# A nanobody against Arabidopsis PI4KG6

The starting design is a 122-residue nanobody (VHH) with no well-defined placement on its target, phosphatidylinositol 4-kinase gamma 6 (PI4KG6) from *Arabidopsis thaliana*. All structures and binding effects here are computed, not measured.

Target sequence: GVEPIPVNGGLGGAYYFRDEKGQSVAIVKPTDEEPFAPNNPKGFVGKALGQPGLKPSVRVGETGFREVAAYLLDYDHFANVPPTALVKITHSVFNVNDGMDGNKSREKKKLVSSKIASFQKFVPHDFDASDHGTSSFPVASVHRIGILDIRILNTDRHGGNLLVKKLDDGGVGRFGQVELIPIDHGLCLPETLEDPYFEWIHWPQASIPFSEEELDYIQSLDPVKDCEMLRRELPMIREACLRVLVLCTVFLKEAAVFGLCLAEIGEMMTREFRAGEEEPSELEMLCIEAKRLTTEQDVLSP

Starting design: EVQLVESGGGLVQPGGSLTLSCAASGFTVSSNYLAWYRQAPGKKRELVAGIYSGGSTVYMDSVKGRFTISRDNAKNSVYLQMNSLRAEDTAVYYCAAGYSWDSLYEQGFDYWGQGTLVTVSS

Structure prediction before any mutation:
Amino acid sequence: GVEPIPVNGGLGGAYYFRDEKGQSVAIVKPTDEEPFAPNNPKGFVGKALGQPGLKPSVRVGETGFREVAAYLLDYDHFANVPPTALVKITHSVFNVNDGMDGNKSREKKKLVSSKIASFQKFVPHDFDASDHGTSSFPVASVHRIGILDIRILNTDRHGGNLLVKKLDDGGVGRFGQVELIPIDHGLCLPETLEDPYFEWIHWPQASIPFSEEELDYIQSLDPVKDCEMLRRELPMIREACLRVLVLCTVFLKEAAVFGLCLAEIGEMMTREFRAGEEEPSELEMLCIEAKRLTTEQDVLSP
Amino acid sequence: EVQLVESGGGLVQPGGSLTLSCAASGFTVSSNYLAWYRQAPGKKRELVAGIYSGGSTVYMDSVKGRFTISRDNAKNSVYLQMNSLRAEDTAVYYCAAGYSWDSLYEQGFDYWGQGTLVTVSS
């Protein structure tokens, strides 16, 4: 078919796969072309797969299963994450750096390589949120994306990874009717609690209380079932990632019942910077105290 | 430096049992990926069983129900319990380890042991 096009932006390898008419249908990101990975096509090499990466708690070569996890956790397409899967693809367009295979006698002319990659449906869009005023974003869309971001402790939810698609409602798109599409979930589900990045904390929509529908969705979440599903669908996922998912989901459920809005919950999860030092978030402090009480209970218990 | 040392191979009669052990050093079994492969004379090396970081397991069809992969985090070791052994299970068995989930799917682990011979014969 039509030749895939390498993506020029970003730090890792990514490719638009196109249909017979030349229209993009998927974006493909090979796991060994991530930042610091051995076959990174943009010069950001130097680490082996499974070593600490751009964020220490997200290992090199492991952003692809995180992309898939975000999609799988998005029950009923609540946050509107595009369909995503891990696939094995063979294609000559994929990058192979000299010496990557470790084989001393491999032919340099062989351009066909098989790789594990995330394969995500391409969603046509007009802007990303960094290039668009936020006041027109639907409250429900911001809330739904924020709920997902909290559950997965997204460390990278900036405007550049929220796609904006104008809705053509009878040719009058200037009402600010937009569809938001969250992408780039490769830095979610860190192996430890980390400082998340939720740009939406400061958006007016995040200060509006959750709707009844949103509260019902939150209360229906079951982190044990989430983990069982992820172990089944993504057997390579690390238990440390699953523990973070459980913790953040339990926190979200308790905070929502208590009556906190999206912004308040996000603030409690975010670290503060004081006097040149980063301080633990309120969530981290709660976890430290809970761990202390559990250990003290075990020692003092019969 | 990662080292994997297999033990427990030997001669066994059909229907018998063996337990293979793989002691790891320089590599933490509880947070990473391990597998057993085997290679019979004149055949390609094949995946027998694998265990992911989270404890999920995978088995080749011909050994399901007969073989069990497990790990002991305290001893930093991985085991393969082989029951109801058949002549076709005769092979050199290799312990393999990797830091990346791709190793299980690609069958291209970074680290390998020297192998231990299992012979199933009357």

Numbering is sequential along each chain, not by an antibody scheme. Each mutant is made from, and compared with, the best design so far, called the parent.

## Mutant 1

The binder with S to D at position 31, N to D at 32 and Q to E at 107 is predicted to be as poor a hit as the parent. The added acids in CDR1 and CDR3 produce no settled interface, and the parent stays.

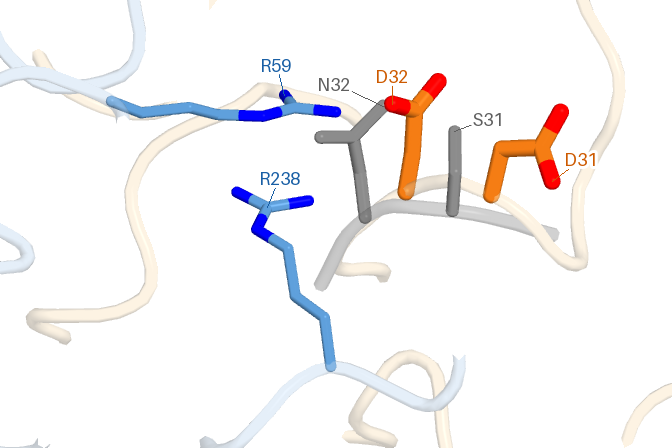
S to D at 31 and N to D at 32, with old side chains gray, new ones orange, and target R59 and R238 blue. These views use one predicted model apiece and draw its polar contacts as dashes; the text goes by what most predictions agree on, which may be fewer bonds.

## Mutant 2

For the binder carrying S to E at position 31, N to D at 32, D to Q at 102 and Q to E at 107, predicted association is as poor as the parent's. Its placement remains uncertain, but it is carried forward as the new parent.

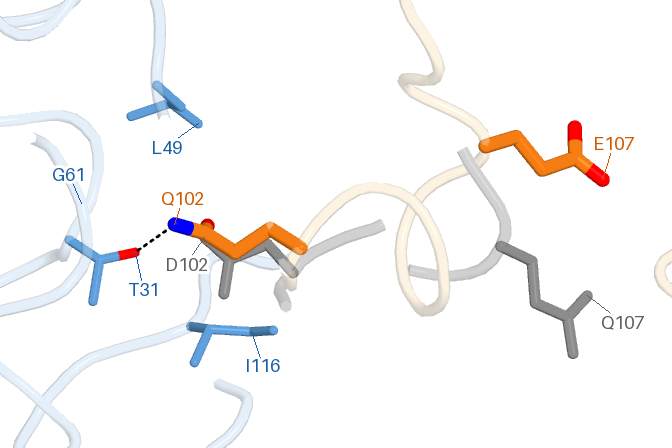
D to Q at 102 and Q to E at 107, with target T31, L49, G61 and I116.

## Mutant 3

The variant with S to E at position 56, V to Y at 58 and Q to I at 102 is predicted to preserve the parent's poor affinity. Larger CDR2 side chains and a more hydrophobic CDR3 establish no reliable contacts, and none is kept.

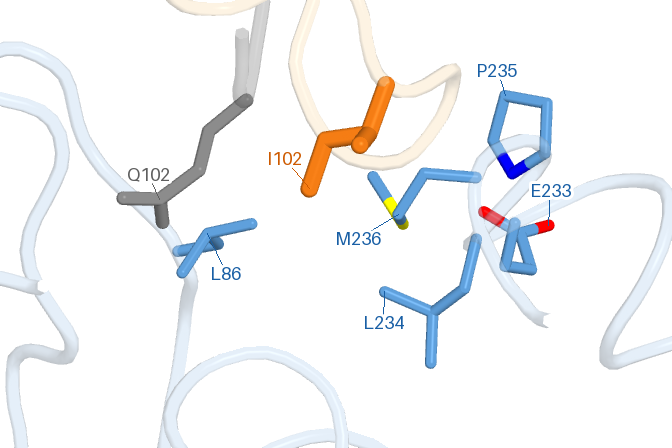
Q to I at 102, parent overlaid on the mutant's pose, with target L86, P235 and M236.

## Mutant 4

The binder with Q to D at position 102 and E to L at 107 is modelled as an equally poor hit. Moving the negative charge along CDR3 leaves the placement unresolved, and the parent stays.

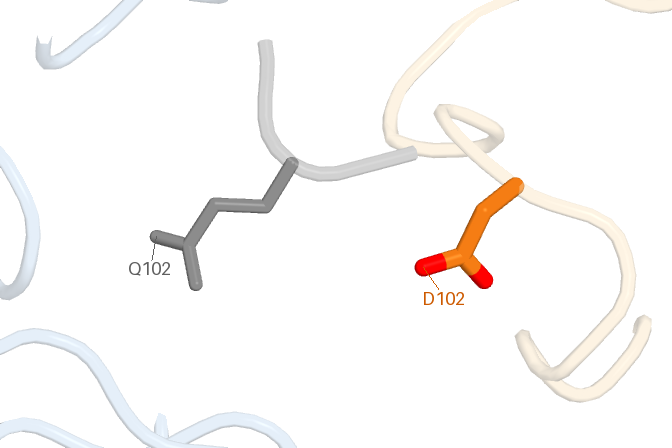
Q to D at 102, parent overlaid on the mutant's pose.

## Mutant 5

With V to F at position 29 and Q to D at 102, predicted association is on par with the parent. Neither the aromatic ring nor the acid gives a definite docking arrangement, and both are dropped.

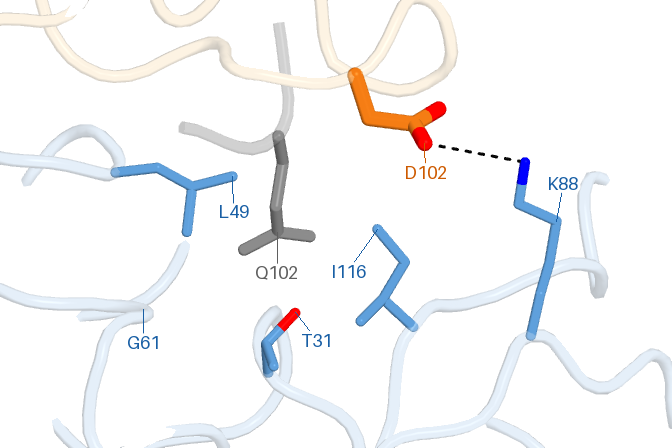
Q to D at 102, with target T31, L49, K88 and I116.

## Mutant 6

The variant with G to A at position 50 and Q to T at 102 is predicted to enhance affinity and becomes the parent. The binder now settles, with its T102 against target T31 and I116, while its A50 makes no lasting contact. Threonine's short, methyl-bearing side chain may fit here better than D, Q or I, though the replacements are not tested separately.

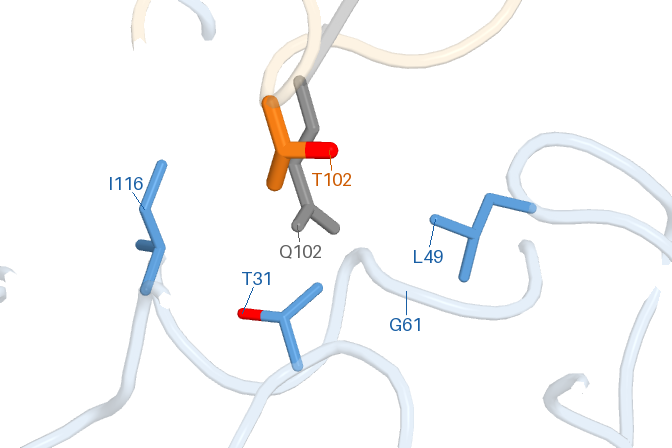
Q to T at 102, with target T31, L49, G61 and I116.

## Mutant 7

The binder with E to S at position 31, S to Y at 53, W to V at 101 and E to V at 106 is a far weaker predicted hit and is discarded. Its placement is lost. In the parent, W101 hydrogen-bonds to the backbone of target G61 and rests among target E62, F65, L86, I116 and M236. Valine probably cannot fill this largely hydrophobic site, but the other replacements may also contribute.

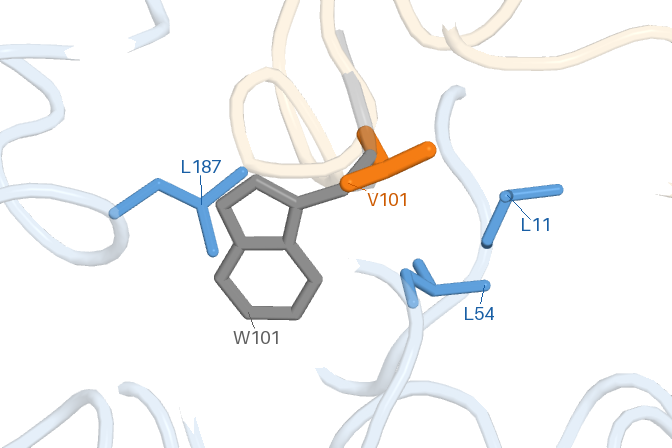
W to V at 101, parent overlaid on the mutant's pose, with target L11, L54 and L187.

## Mutant 8

For the binder carrying V to F at position 29, A to G at 50 and E to Q at 107, predicted association is strongly disfavored, so the parent stays. The mutant no longer docks reliably. None of these positions consistently touches the target in the parent, so contacts do not explain the loss.

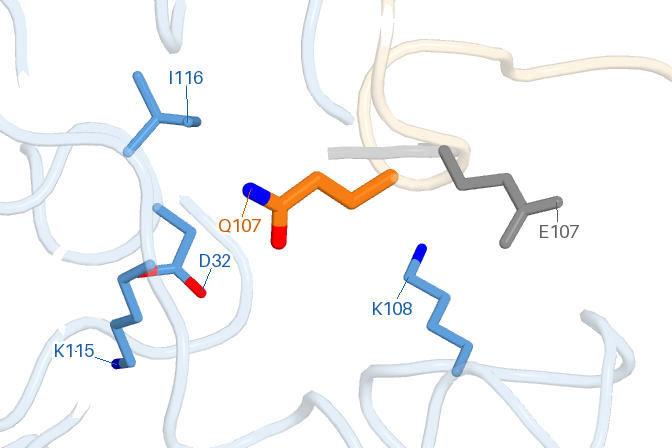
E to Q at 107, parent overlaid on the mutant's pose, with target D32, K108, K115 and I116.

## Mutant 9

The variant with Y to W at position 33, S to E at 53, G to F at 54 and W to L at 101 is predicted to lower affinity sharply and is dropped. In the parent, Y33 hydrogen-bonds to the backbone of target M236, while S53 and G54 skim the target's 236–239 loop. The mutant has no settled interface, perhaps because larger side chains crowd that loop while leucine underfills the tryptophan site.

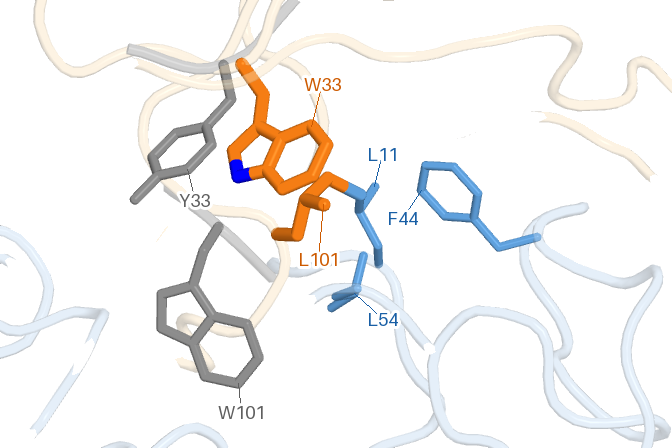
W to L at 101 and Y to W at 33, parent overlaid on the mutant's pose, with target L11, F44 and L54.

## Mutant 10

The binder with A to G at position 50, V to T at 58, M to A at 60 and E to Y at 106 is a stronger predicted hit and becomes the parent. Of these residues only Y106 steadily touches the target. It keeps glutamate's packing and hydrogen bond at target I116 and also lies against target K115, whose aliphatic stem may suit a ring, although this replacement is not isolated. Binder W101 takes over the contact with target T31 from binder T102.

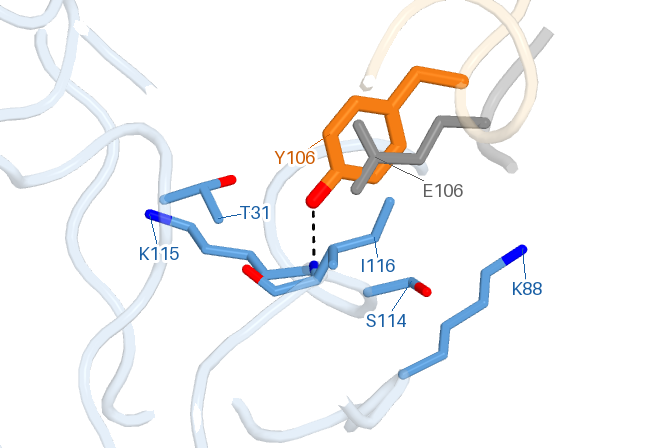
E to Y at 106, with target T31, S114, K115 and I116.

## Mutant 11

With G to W at position 54, S to L at 56 and Y to W at 106, predicted association is strongly disfavored, and the parent stays. The parent's S56 sits against target P235 and its Y106 against target K115 and I116, whereas the mutant has no clear placement. Every replacement adds bulk, which suggests crowding.

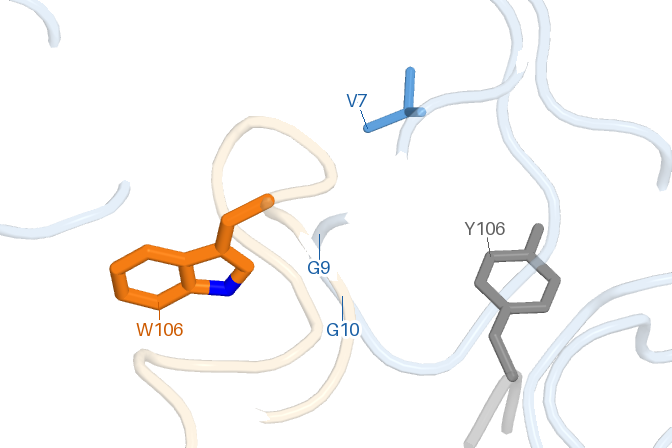
Y to W at 106, parent overlaid on the mutant's pose, with target V7, G9 and G10.

## Mutant 12

The variant with E to D at position 31, D to N at 32, T to V at 58 and A to M at 60 is predicted to enhance affinity slightly and becomes the parent. Binder D31 keeps a backbone hydrogen bond to target R238, while neutral N32 gives up salt bridges with target R59 and R238. Gains elsewhere may compensate: binder S53 hydrogen-bonds to the backbone of target M236 and I237, and binder E107 pairs with target K110.

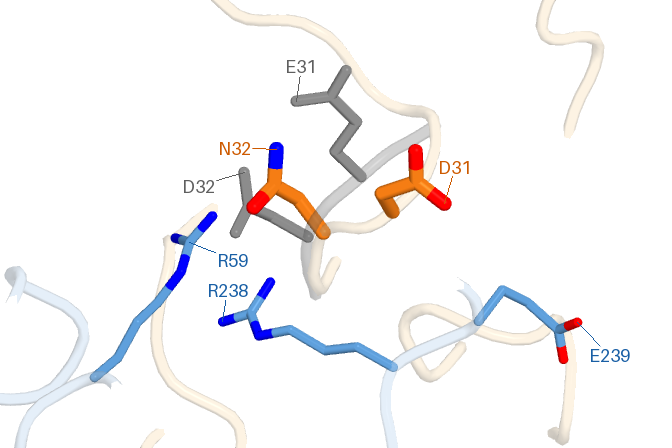
E to D at 31 and D to N at 32, with target R59, R238 and E239.

## Mutant 13

The binder with V to I at position 58 and M to A at framework position 60 is a slightly stronger predicted hit and becomes the parent. Neither residue holds a target contact, so the effect is presumably indirect. Binder D31 gains contacts with target E239 and A240, and binder N32 hydrogen-bonds to target R59. Backbone hydrogen bonds from binder D31 and Y99 to target R238 disappear, as does the salt bridge to target K110.

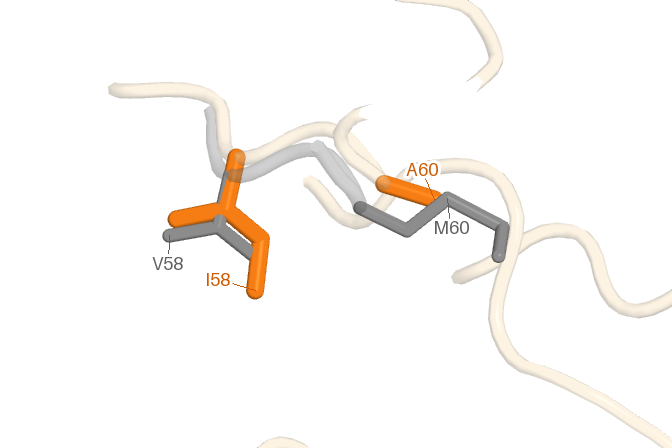
V to I at 58 and M to A at 60, with no target residue close enough to draw.

## Mutant 14

For the binder carrying N to E at position 32, predicted association is on par with the parent, which stays. Glutamate trades a hydrogen bond to target R59 for salt bridges with target R59 and R238. However, binder D31 loses its packing against target R238 and E239, which may cancel the benefit.

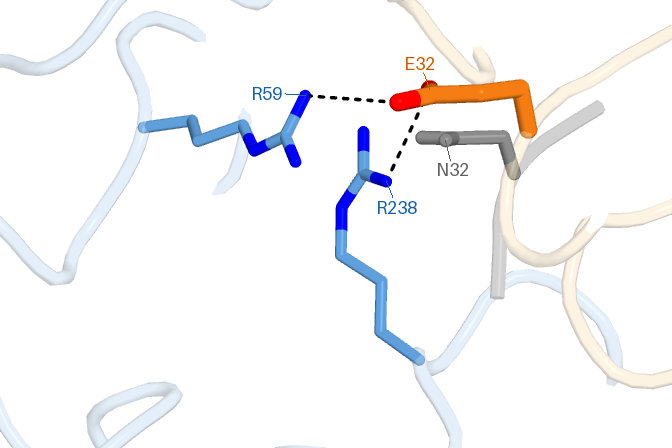
N to E at 32, with target R59 and R238.

## Mutant 15

The variant with L to M at position 34, I to V at 58 and L to F at 104 is predicted to preserve affinity and is not kept. None of them engages the target steadily. Binder Y106 gains contacts with target T31 and D32, possibly offset by binder D31 losing contacts with target R238 and E239, and by binder K44 nearing like-charged target K108.

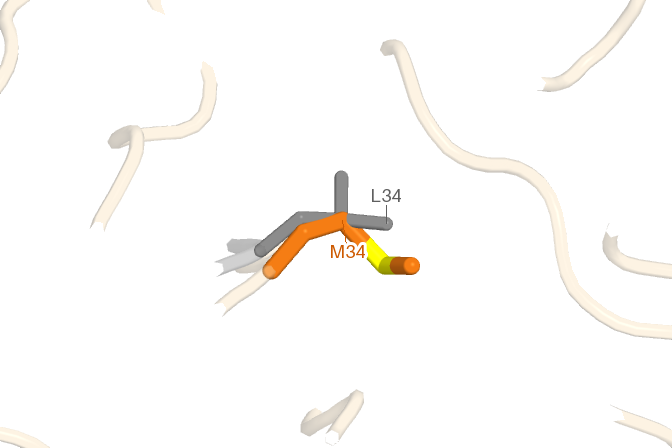
L to M at 34, with no target residue drawn.

## Mutant 16

The binder with I to V at position 58, S to T at 103 and L to F at 104 is a weaker predicted hit and is dropped. These residues make no lasting target contacts. Binder S53 loses its hydrogen bond to target M236, yet binder D31 gains a salt bridge with target R238, so the contacts offer no clear explanation.

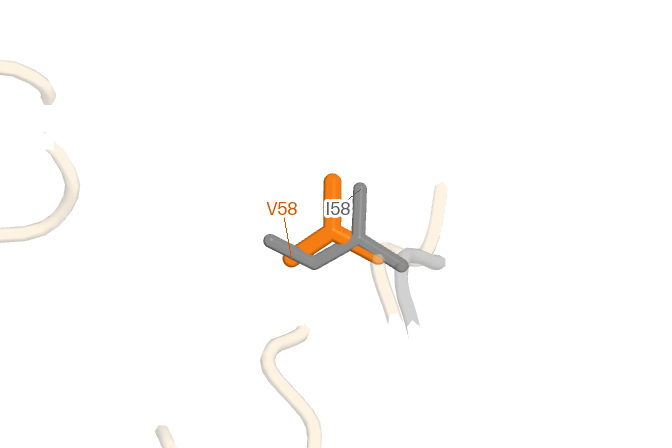
I to V at 58, with no target residue in view.

## Mutant 17

With I to V at position 58, L to F at 104 and G to S at 108, predicted association is on par with the parent, which stays. Again the contacts shift elsewhere: binder D31 and Y99 regain backbone hydrogen bonds to target R238, while binder D31 loses packing against target R238 and E239, apparently an even trade.

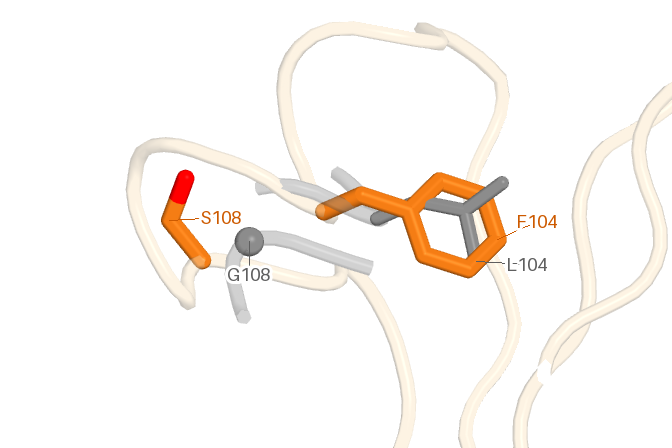
G to S at 108 and L to F at 104, with no target residue drawn.

## What the target wants

Mutant 13 is the best design, predicted to bind far better than the start, with moderate confidence in its interface. It differs from the start by D31, I58, A60, T102, Y106 and E107.

Final design: EVQLVESGGGLVQPGGSLTLSCAASGFTVSDNYLAWYRQAPGKKRELVAGIYSGGSTIYADSVKGRFTISRDNAKNSVYLQMNSLRAEDTAVYYCAAGYSWTSLYYEGFDYWGQGTLVTVSS

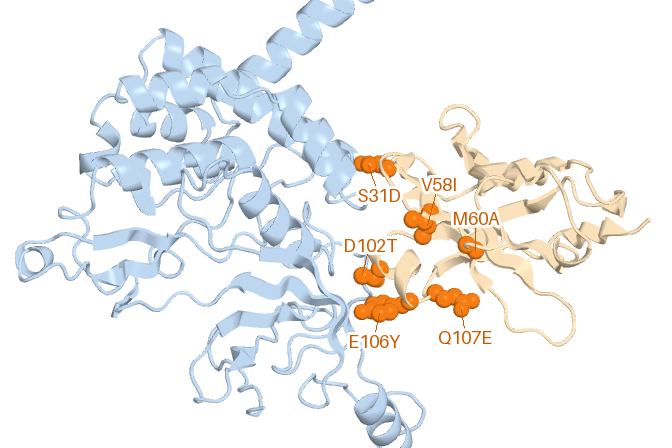
The final complex, target pale blue and binder pale orange, with side chains that differ from the start as orange spheres.

The predictions favor an aromatic CDR3. Binder W101 fills the hydrophobic site around target F65, L86, I116 and M236, binder Y105 and Y106 cover target I116, and binder Y99 lies against target G50 and R59. Every design with a settled placement also carries threonine at 102.

Along the target's 235–240 stretch, they favor binder tyrosines at 33 and 52 for packing, and small polar residues, D31 and S53, that hydrogen-bond to the target backbone. Neutral N at binder position 32 serves about as well as E beside target R59, so extra salt bridges bring no expected gain there.

The predictions argue against shrinking binder W101 or adding bulk at binder positions 33, 53 and 54, although these warnings all come from mutants with several replacements.